# Design review: a minibinder against a ribosomal protein N-acetylase

Target acetyltransferase, possibly one domain of the full protein: MKIHIVTDRLLMRDMMDEDAQGMFAMDSDAEVHKFLGNKPIATLQEAQKIIASIKQQYIDNGIGRWAVVEKESGDFIGWSGFRLITDVVNERTQYYDLGYRFLKKYWGKGYASETAFASLNHGFKELDFKEIVGIADVAHTASNTILKKVGLIKRNEFIYDGTLHNFYSLSKEEWRENLNK

Starting binder, 75 residues: GMTREEVVYLLNQLVEMLEENGYSNGVFKEILKELVIKEKDGEWTMRYADDPNDDDYEDTLKEIMREFKRRIEAA

In silico complex, binder last:
Amino acid sequence: MKIHIVTDRLLMRDMMDEDAQGMFAMDSDAEVHKFLGNKPIATLQEAQKIIASIKQQYIDNGIGRWAVVEKESGDFIGWSGFRLITDVVNERTQYYDLGYRFLKKYWGKGYASETAFASLNHGFKELDFKEIVGIADVAHTASNTILKKVGLIKRNEFIYDGTLHNFYSLSKEEWRENLNK
Amino acid sequence: GMTREEVVYLLNQLVEMLEENGYSNGVFKEILKELVIKEKDGEWTMRYADDPNDDDYEDTLKEIMREFKRRIEAA
């Protein structure tokens, strides 16, 4: 188990097989999947496959989403961080996507924002990323607010998975300029 | 105080020591719940909640492991 990031309230670590119950609780919730094609999972085995896929991304790409742990309780609360996108999306490929997903009972605590800021700084400073991307369904107010808040810049809109999405990005140079403000 | 990177390093050292001694991830979870990990003005501290000491980097890890051993031996 490797710990990558610590924040005021949270710890971000490698996804582990023992996270399967928390992953299932999160991804079986239809409200969590509202802006993700409304395709909640039905079985623990599906959650185990998601974890296995993320662990394989660590091997293949050297990066993948991290489990988020609430320090006070020690509980798994969701995932956050980066995934390497190799498909063509908005005429782009081979980019790092900033994303997050939390169990509903942890919504409204600022955890998505806290991990997004920490991930952004870690990606540019420690991982030496040249660019960070985020996408969100235009109707997903909370996600769009967080991406803008952490400093990503809306570049265009595009159709993704049947609905209109905003494409955001930030270069390392733009990130450095923001630090100097 | 410590840097954020030093706190992350200490936490990974703790995990490694627990794994080398055959402890489960559940033990790390219980230790984490007893730690107070705070940042103020870019300086980080990590200590047991009931420990008044706010020592440097090397003393922090020694104190955490000493308290862990004490708790195991008392059980």

The site centres on the target's N-terminal stretch, where M1, I3 and V6, with nearby L11, offer a hydrophobic surface beside accessible backbone. Target M16, E18 and the loop from K71 to D75 border it. The binder lays its first helix along the N-terminal stretch, reaches the borders with its second, and adds I37 and W44 from two strands.

All structures and binding effects here are computed, and only experiments could confirm them. Each round mutates the working design, the best binder up to that point.

## Round 1: M2L and Y48F

Binder M2, in a loop, and Y48, in the second strand, make no lasting contact with the target. With M2L and Y48F, predicted affinity is higher, and both enter the working design.

Neither new side chain engages the target. Binder F28 gains contact with target L11, while binder I37 loses its packing and backbone hydrogen bond with target K71. These shifts do not clearly explain the gain.

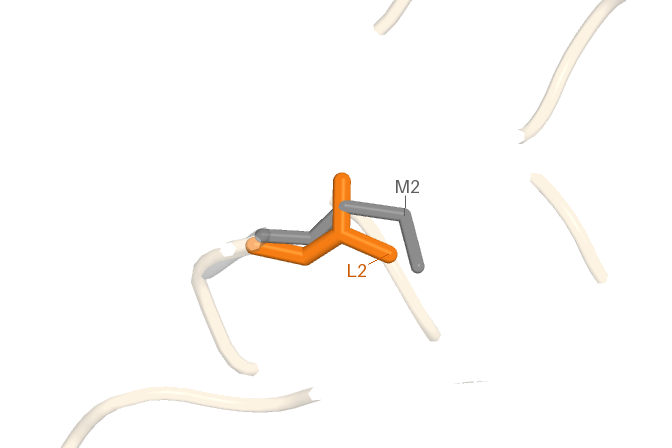
M2L, with no target residue near enough to draw; close-ups show old side chains in gray, new ones in orange and target residues in blue. Throughout, dashed lines are the polar contacts of just the one model drawn; the description keeps to bonds found in a majority of the models.

## Round 2: F28A and E39T

F28A removes a second-helix ring that rests on target M1, I3 and L11, and E39T changes a first-strand residue with no regular partner. The variant is expected to be a much weaker binder and is dropped.

A28 only grazes target M1, as T39 does target D8, and binder N25 lets go of target E18. Alanine probably leaves the hydrophobic patch underfilled, though its effect is not isolated.

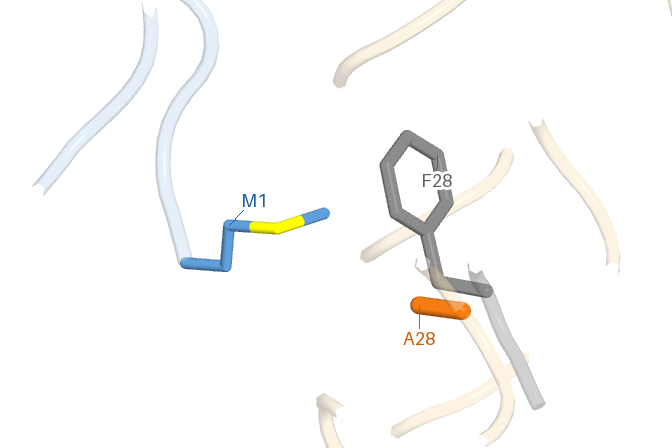
F28A beside target M1, with the old binder superimposed on the new pose.

## Round 3: E5K and I37Q

E5K reverses a first-helix charge lying near the similarly negative target E126. I37Q replaces a first-strand residue that brushes target V6, D8 and K71. Predicted affinity falls sharply, so neither is kept.

K5 forms a salt bridge with target E126, and binder R4 forms another with target D8. However, Q37 is disengaged and binder W44 loses target V6 and T7. The added charge pairs apparently cannot replace the strands' packing.

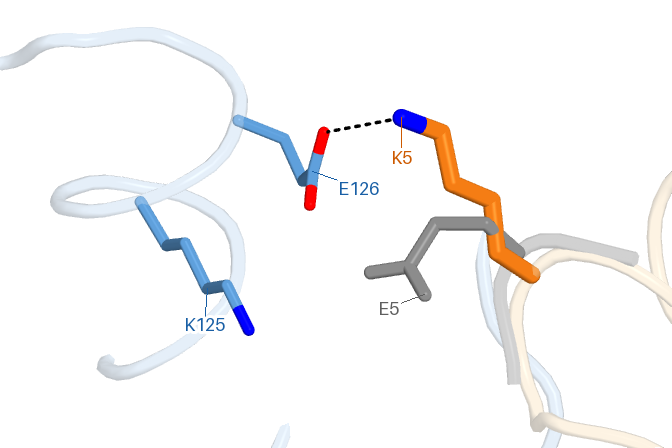
E5K with target K125 and E126.

## Round 4: N12L and K29Q

Binder N12, in the first helix, sits against target I3 and hydrogen-bonds to its backbone, while binder K29, in the second, lies on target G74. N12L with K29Q is far less likely to bind, by the model, and is discarded.

The binder cannot be placed reliably, so its new contacts are unknown. A plausible cause is that leucine's side chain cannot hydrogen-bond.

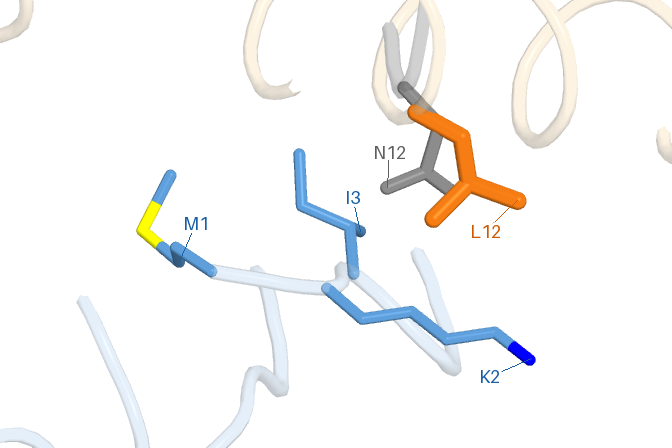
N12L, overlaid on the earlier design's pose, with target M1, K2 and I3.

## Round 5: N12S and N25Q

N12S shortens the side chain bonded to target I3. N25Q lengthens a second-helix residue that touches target M16 and E18 and hydrogen-bonds to the latter. Predicted affinity is much lower, leaving the working design unchanged.

S12 hardly reaches target I3, and Q25 retains only target M16. Binder F28 and L32 also lose target I3 and L11, respectively, although binder I37 regains its backbone bond. Polarity alone seems insufficient without suitable reach.

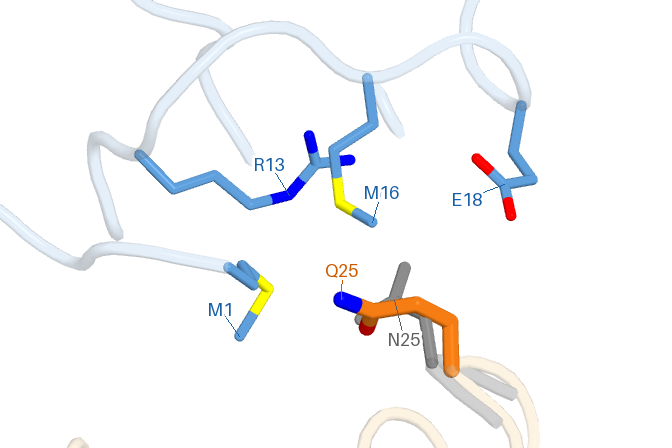
N25Q among target M1, R13, M16 and E18.

## Round 6: V7L and V8I

V7L and V8I each add a carbon on the first helix, where V7 meets target V6 and V8 spans target I3 through V6. A far weaker binder is expected, and both valines stay.

L7 still meets target V6, but that is also the only partner left to I8. The helix may lie too close to the target here to accommodate the extra bulk.

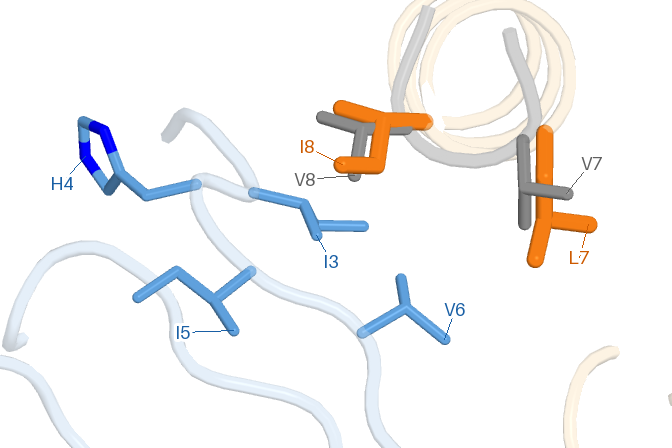
V8I and V7L facing target I3, H4, I5 and V6.

## Round 7: I37Y and E39Y

I37Y and E39Y put two rings on the first strand, where I37 lightly touches target V6, D8 and K71 and E39 has no stable contact. By the model, this pair is much less likely to bind, and it is set aside.

Y37 packs against target V6 and K71, with a backbone bond to K71, while Y39 skims target D8. Binder F28 loses target L11 and binder L32 loses target K71, suggesting that the strand gains contact at the second helix's expense.

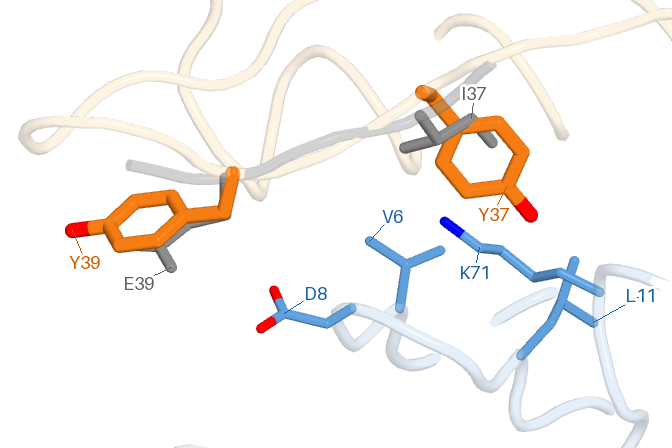
I37Y and E39Y with target V6, D8, L11 and K71.

## Round 8: R4Y and P52F

R4Y replaces a first-helix arginine in glancing contact with target I5 and V6, and P52F changes a loop residue outside the interface. Predicted affinity rises, and the working design takes both.

Y4 lies against target V6 and hydrogen-bonds to its backbone, while F52 finds no partner. Binder I37 recovers its backbone bond to target K71, and binder V8 loses target I5. Tyrosine's combination of ring and hydroxyl is the likelier explanation, but P52F may contribute.

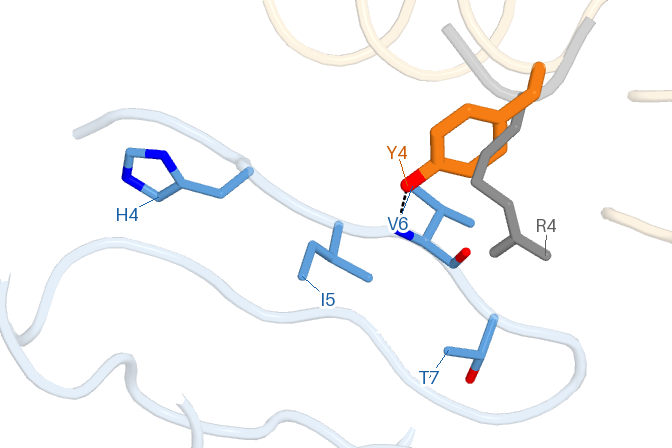
R4Y alongside target H4, I5, V6 and T7.

## Round 9: E19D and I37R

E19D shortens a first-helix residue that hydrogen-bonds to the backbone of target M1. I37R puts a positive charge where isoleucine packs and bonds with target K71. The result is expected to bind far more weakly and is not retained.

Neither new residue holds a contact, and binder W44 leaves target V6 and T7. Binder V36 and K40 instead engage the target loop around E72. Aspartate may be too short, and arginine may be unwelcome beside a lysine.

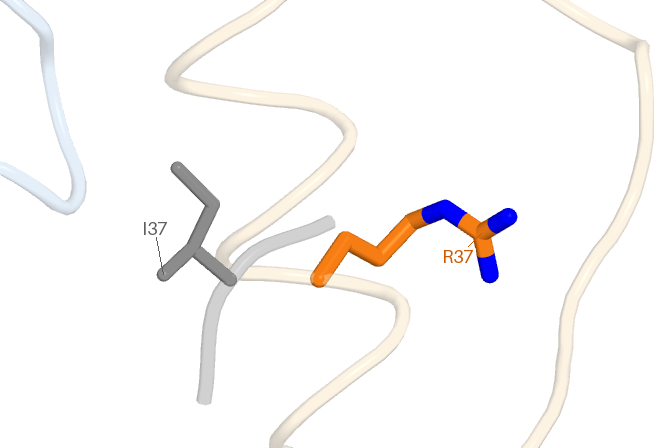
I37R, with the old binder superimposed on the new pose and no target residue in drawing range.

## Round 10: F28N and E39S

F28N swaps the ring covering target M1, I3 and L11 for a small amide, and E39S trims a residue that just reaches target D8. The model makes binding much less likely, so the working design stands.

No dependable pose emerges. As in round 2, loss of the large hydrophobic side chain is the natural suspect, although position 39 changes both times.

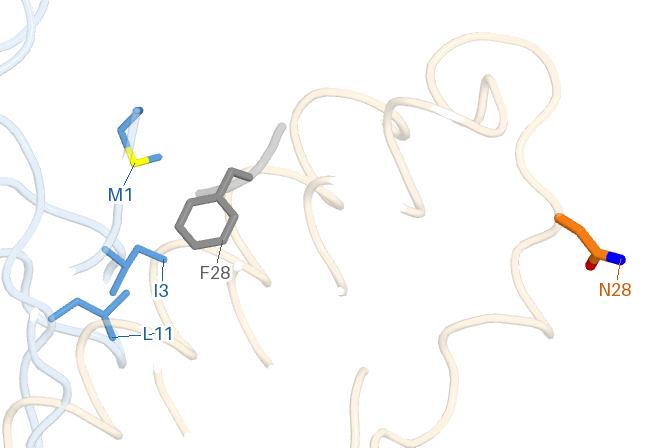
F28N, overlaid on the earlier design's pose, with target M1, I3 and L11.

## Round 11: I37H and W44Y

I37H alters the first strand's contact with target K71, and W44Y shrinks the second-strand ring resting on target V6 and T7. Predicted affinity drops steeply, and neither goes forward.

Both new residues lose touch with the target, and binder V7 loses target V6. Binder V36 meets target K71 and E72, as in round 9. The original pair probably helps seat the strands.

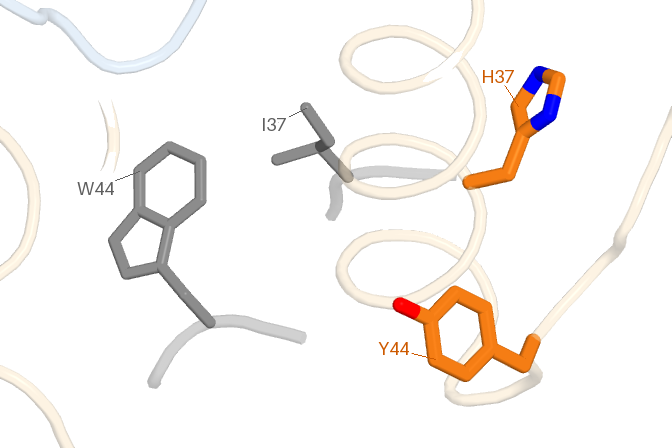
W44Y and I37H, with the old binder superimposed on the new pose and no target residue close enough to show.

## Round 12: L11I and N12E

L11I reshapes a first-helix residue that only skirts target I3, V6 and the target's own L11. N12E places an acid at the position bonded to target I3. This variant is expected to be a much weaker binder and is rejected.

I11 packs more fully against all three partners, and E12 keeps both packing and a backbone bond, but binder F28 loses target I3. The contacts explain little of so large a drop, though partly burying a charge could be costly.

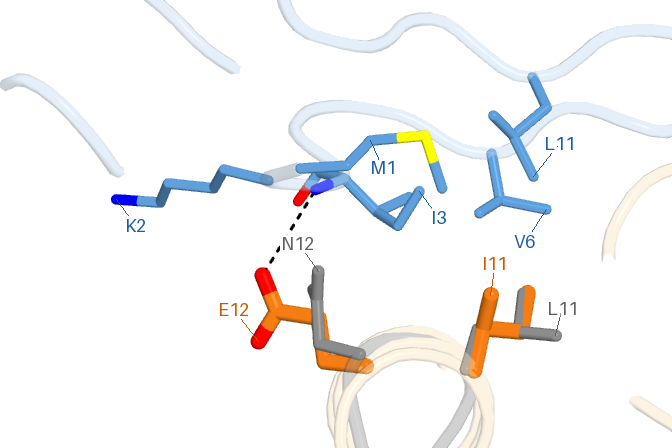
N12E and L11I with target M1, K2, I3, V6 and L11.

## Round 13: L11W and N12V

L11W enlarges the residue loosely facing target I3, V6 and L11, while N12V removes the amide bonded to target I3. Binding is far less likely, by the model, and both are left behind.

The binder's placement is uncertain. Crowding by tryptophan, loss of the hydrogen bond, or both could be responsible.

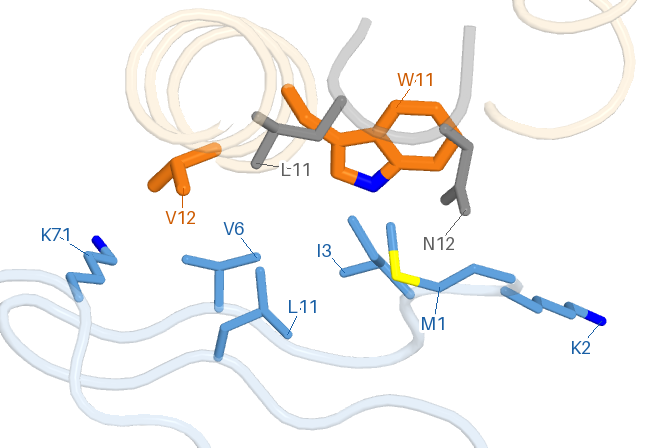
L11W and N12V with target M1, K2, I3, V6, L11 and K71.

## Round 14: Y4F and N25G

Y4F takes the hydroxyl from the tyrosine bonded to target V6, and N25G removes the side chain contacting target M16 and E18. Predicted affinity is far lower, so Y4 and N25 remain.

F4 lies on target I5 and V6 without the hydrogen bond, G25 scarcely meets target E18, and binder V8 loses target V6. The missing hydroxyl and glycine's flexibility in a helix may both matter.

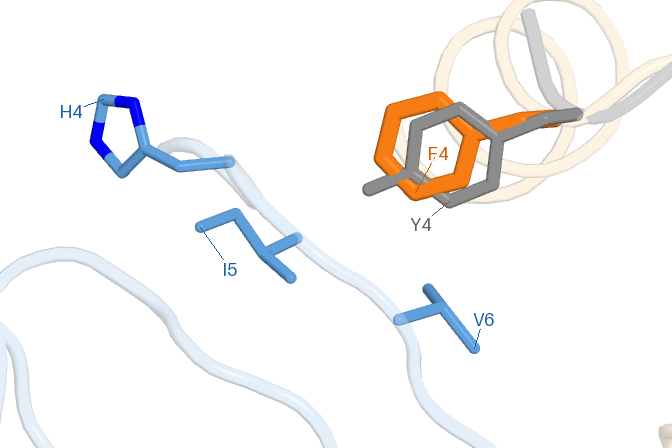
Y4F next to target H4, I5 and V6.

## Round 15: Y4F and N25R

Y4F again alters the residue bonded to target V6, now with N25R at the position facing target M16 and E18. A much weaker binder is predicted, and the pair is dropped.

R25 keeps both partners and forms a salt bridge with target E18. F4 touches only target I5, and binder V8 trades target V6 for H4. Two losses sharing Y4F suggest that the hydroxyl matters, although neither isolates it.

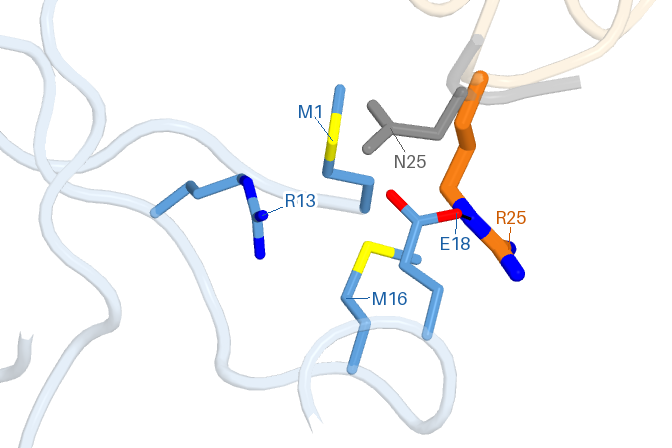
N25R among target M1, R13, M16 and E18.

## Round 16: L11F and I37L

L11F adds a ring where leucine lightly meets target I3, V6 and L11, and I37L moves the branch point of the side chain against target K71. Predicted affinity is lower, and the working design is unchanged.

F11 packs against all three hydrophobic partners. L37 still touches target K71 but lacks the backbone bond. Fuller packing may not offset a less well seated strand.

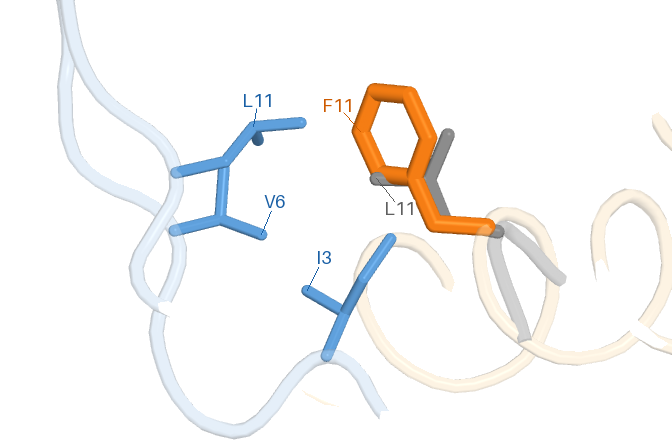
L11F facing target I3, V6 and L11.

## Round 17: N25P and A49K

N25P replaces the asparagine that touches target M16 and E18 and hydrogen-bonds to E18. A49K changes a loop residue with no persistent contact. The variant is expected to be a stronger binder and becomes the working design.

P25 keeps both partners without the hydrogen bond, K49 stays unengaged, and binder V8 loses target V6. The contacts do not account for the gain. Proline may stiffen the start of the second helix, or A49K may act indirectly.

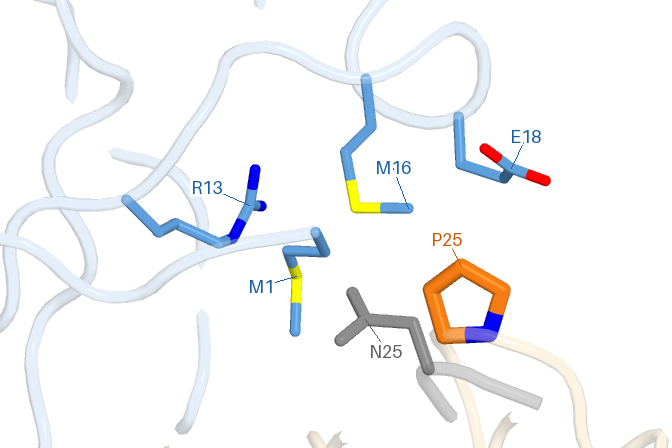
N25P among target M1, R13, M16 and E18.

## Round 18: N12E and F28L

N12E changes the amide bonded to target I3, and F28L shrinks the side chain spanning target M1, I3 and L11. By the model, the variant is much less likely to bind, and neither mutation is adopted.

E12 touches target I3 without a hydrogen bond, L28 merely brushes target M1, and binder L32 loses target K71. Leucine appears too small for this patch, though N12E may share the blame.

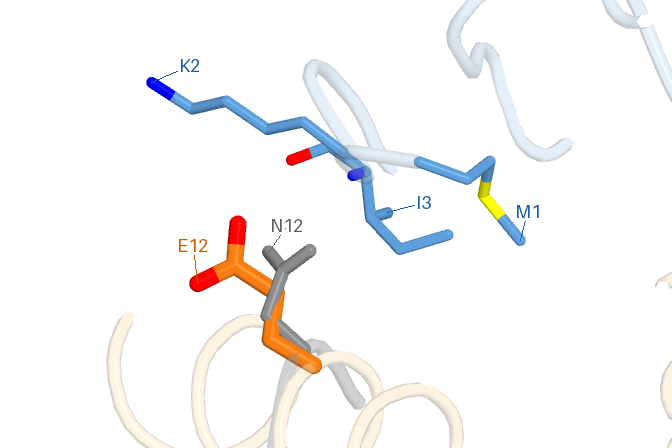
N12E beside target M1, K2 and I3.

## The resulting design

The best design comes from round 17 and carries M2L, R4Y, N25P, Y48F, A49K and P52F. Its predicted affinity is much higher than that of the start, and its interface is modelled with confidence.

Final sequence: GLTYEEVVYLLNQLVEMLEENGYSPGVFKEILKELVIKEKDGEWTMRFKDDFNDDDYEDTLKEIMREFKRRIEAA

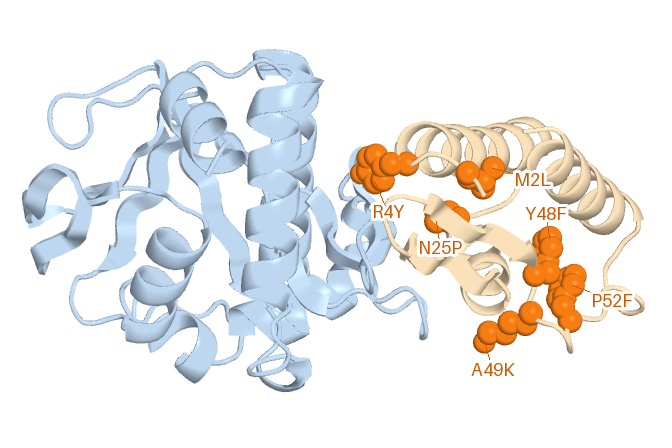
The final complex, with the target in pale blue, the binder in pale orange and side chains that differ from the start as orange spheres.

## What this target wants

The predictions favor a binder that hydrogen-bonds to the target's N-terminal backbone while covering the adjacent hydrophobic patch. Mutations come in pairs throughout, so preferences at single positions are inferences.

On the first helix, tyrosine at 4, asparagine at 12 and glutamate at 19 bond to the backbone of target V6, I3 and M1, respectively, with small valines favored at 7 and 8. On the second, phenylalanine at 28 covers target M1, I3 and L11, with binder L32 alongside and binder K29 pairing with target D75. Proline suits position 25, where a hydrogen bond appears dispensable. On the strands, the predictions favor isoleucine at 37 against target K71 and tryptophan at 44 over target V6 and T7.

The same predictions argue against replacing binder N12 or I37, shrinking F28 or W44, removing the hydroxyl of Y4, or enlarging both valines. New salt bridges and fuller packing at binder position 11 bring no net predicted gain in the pairs tried, each of which also gives up an existing contact.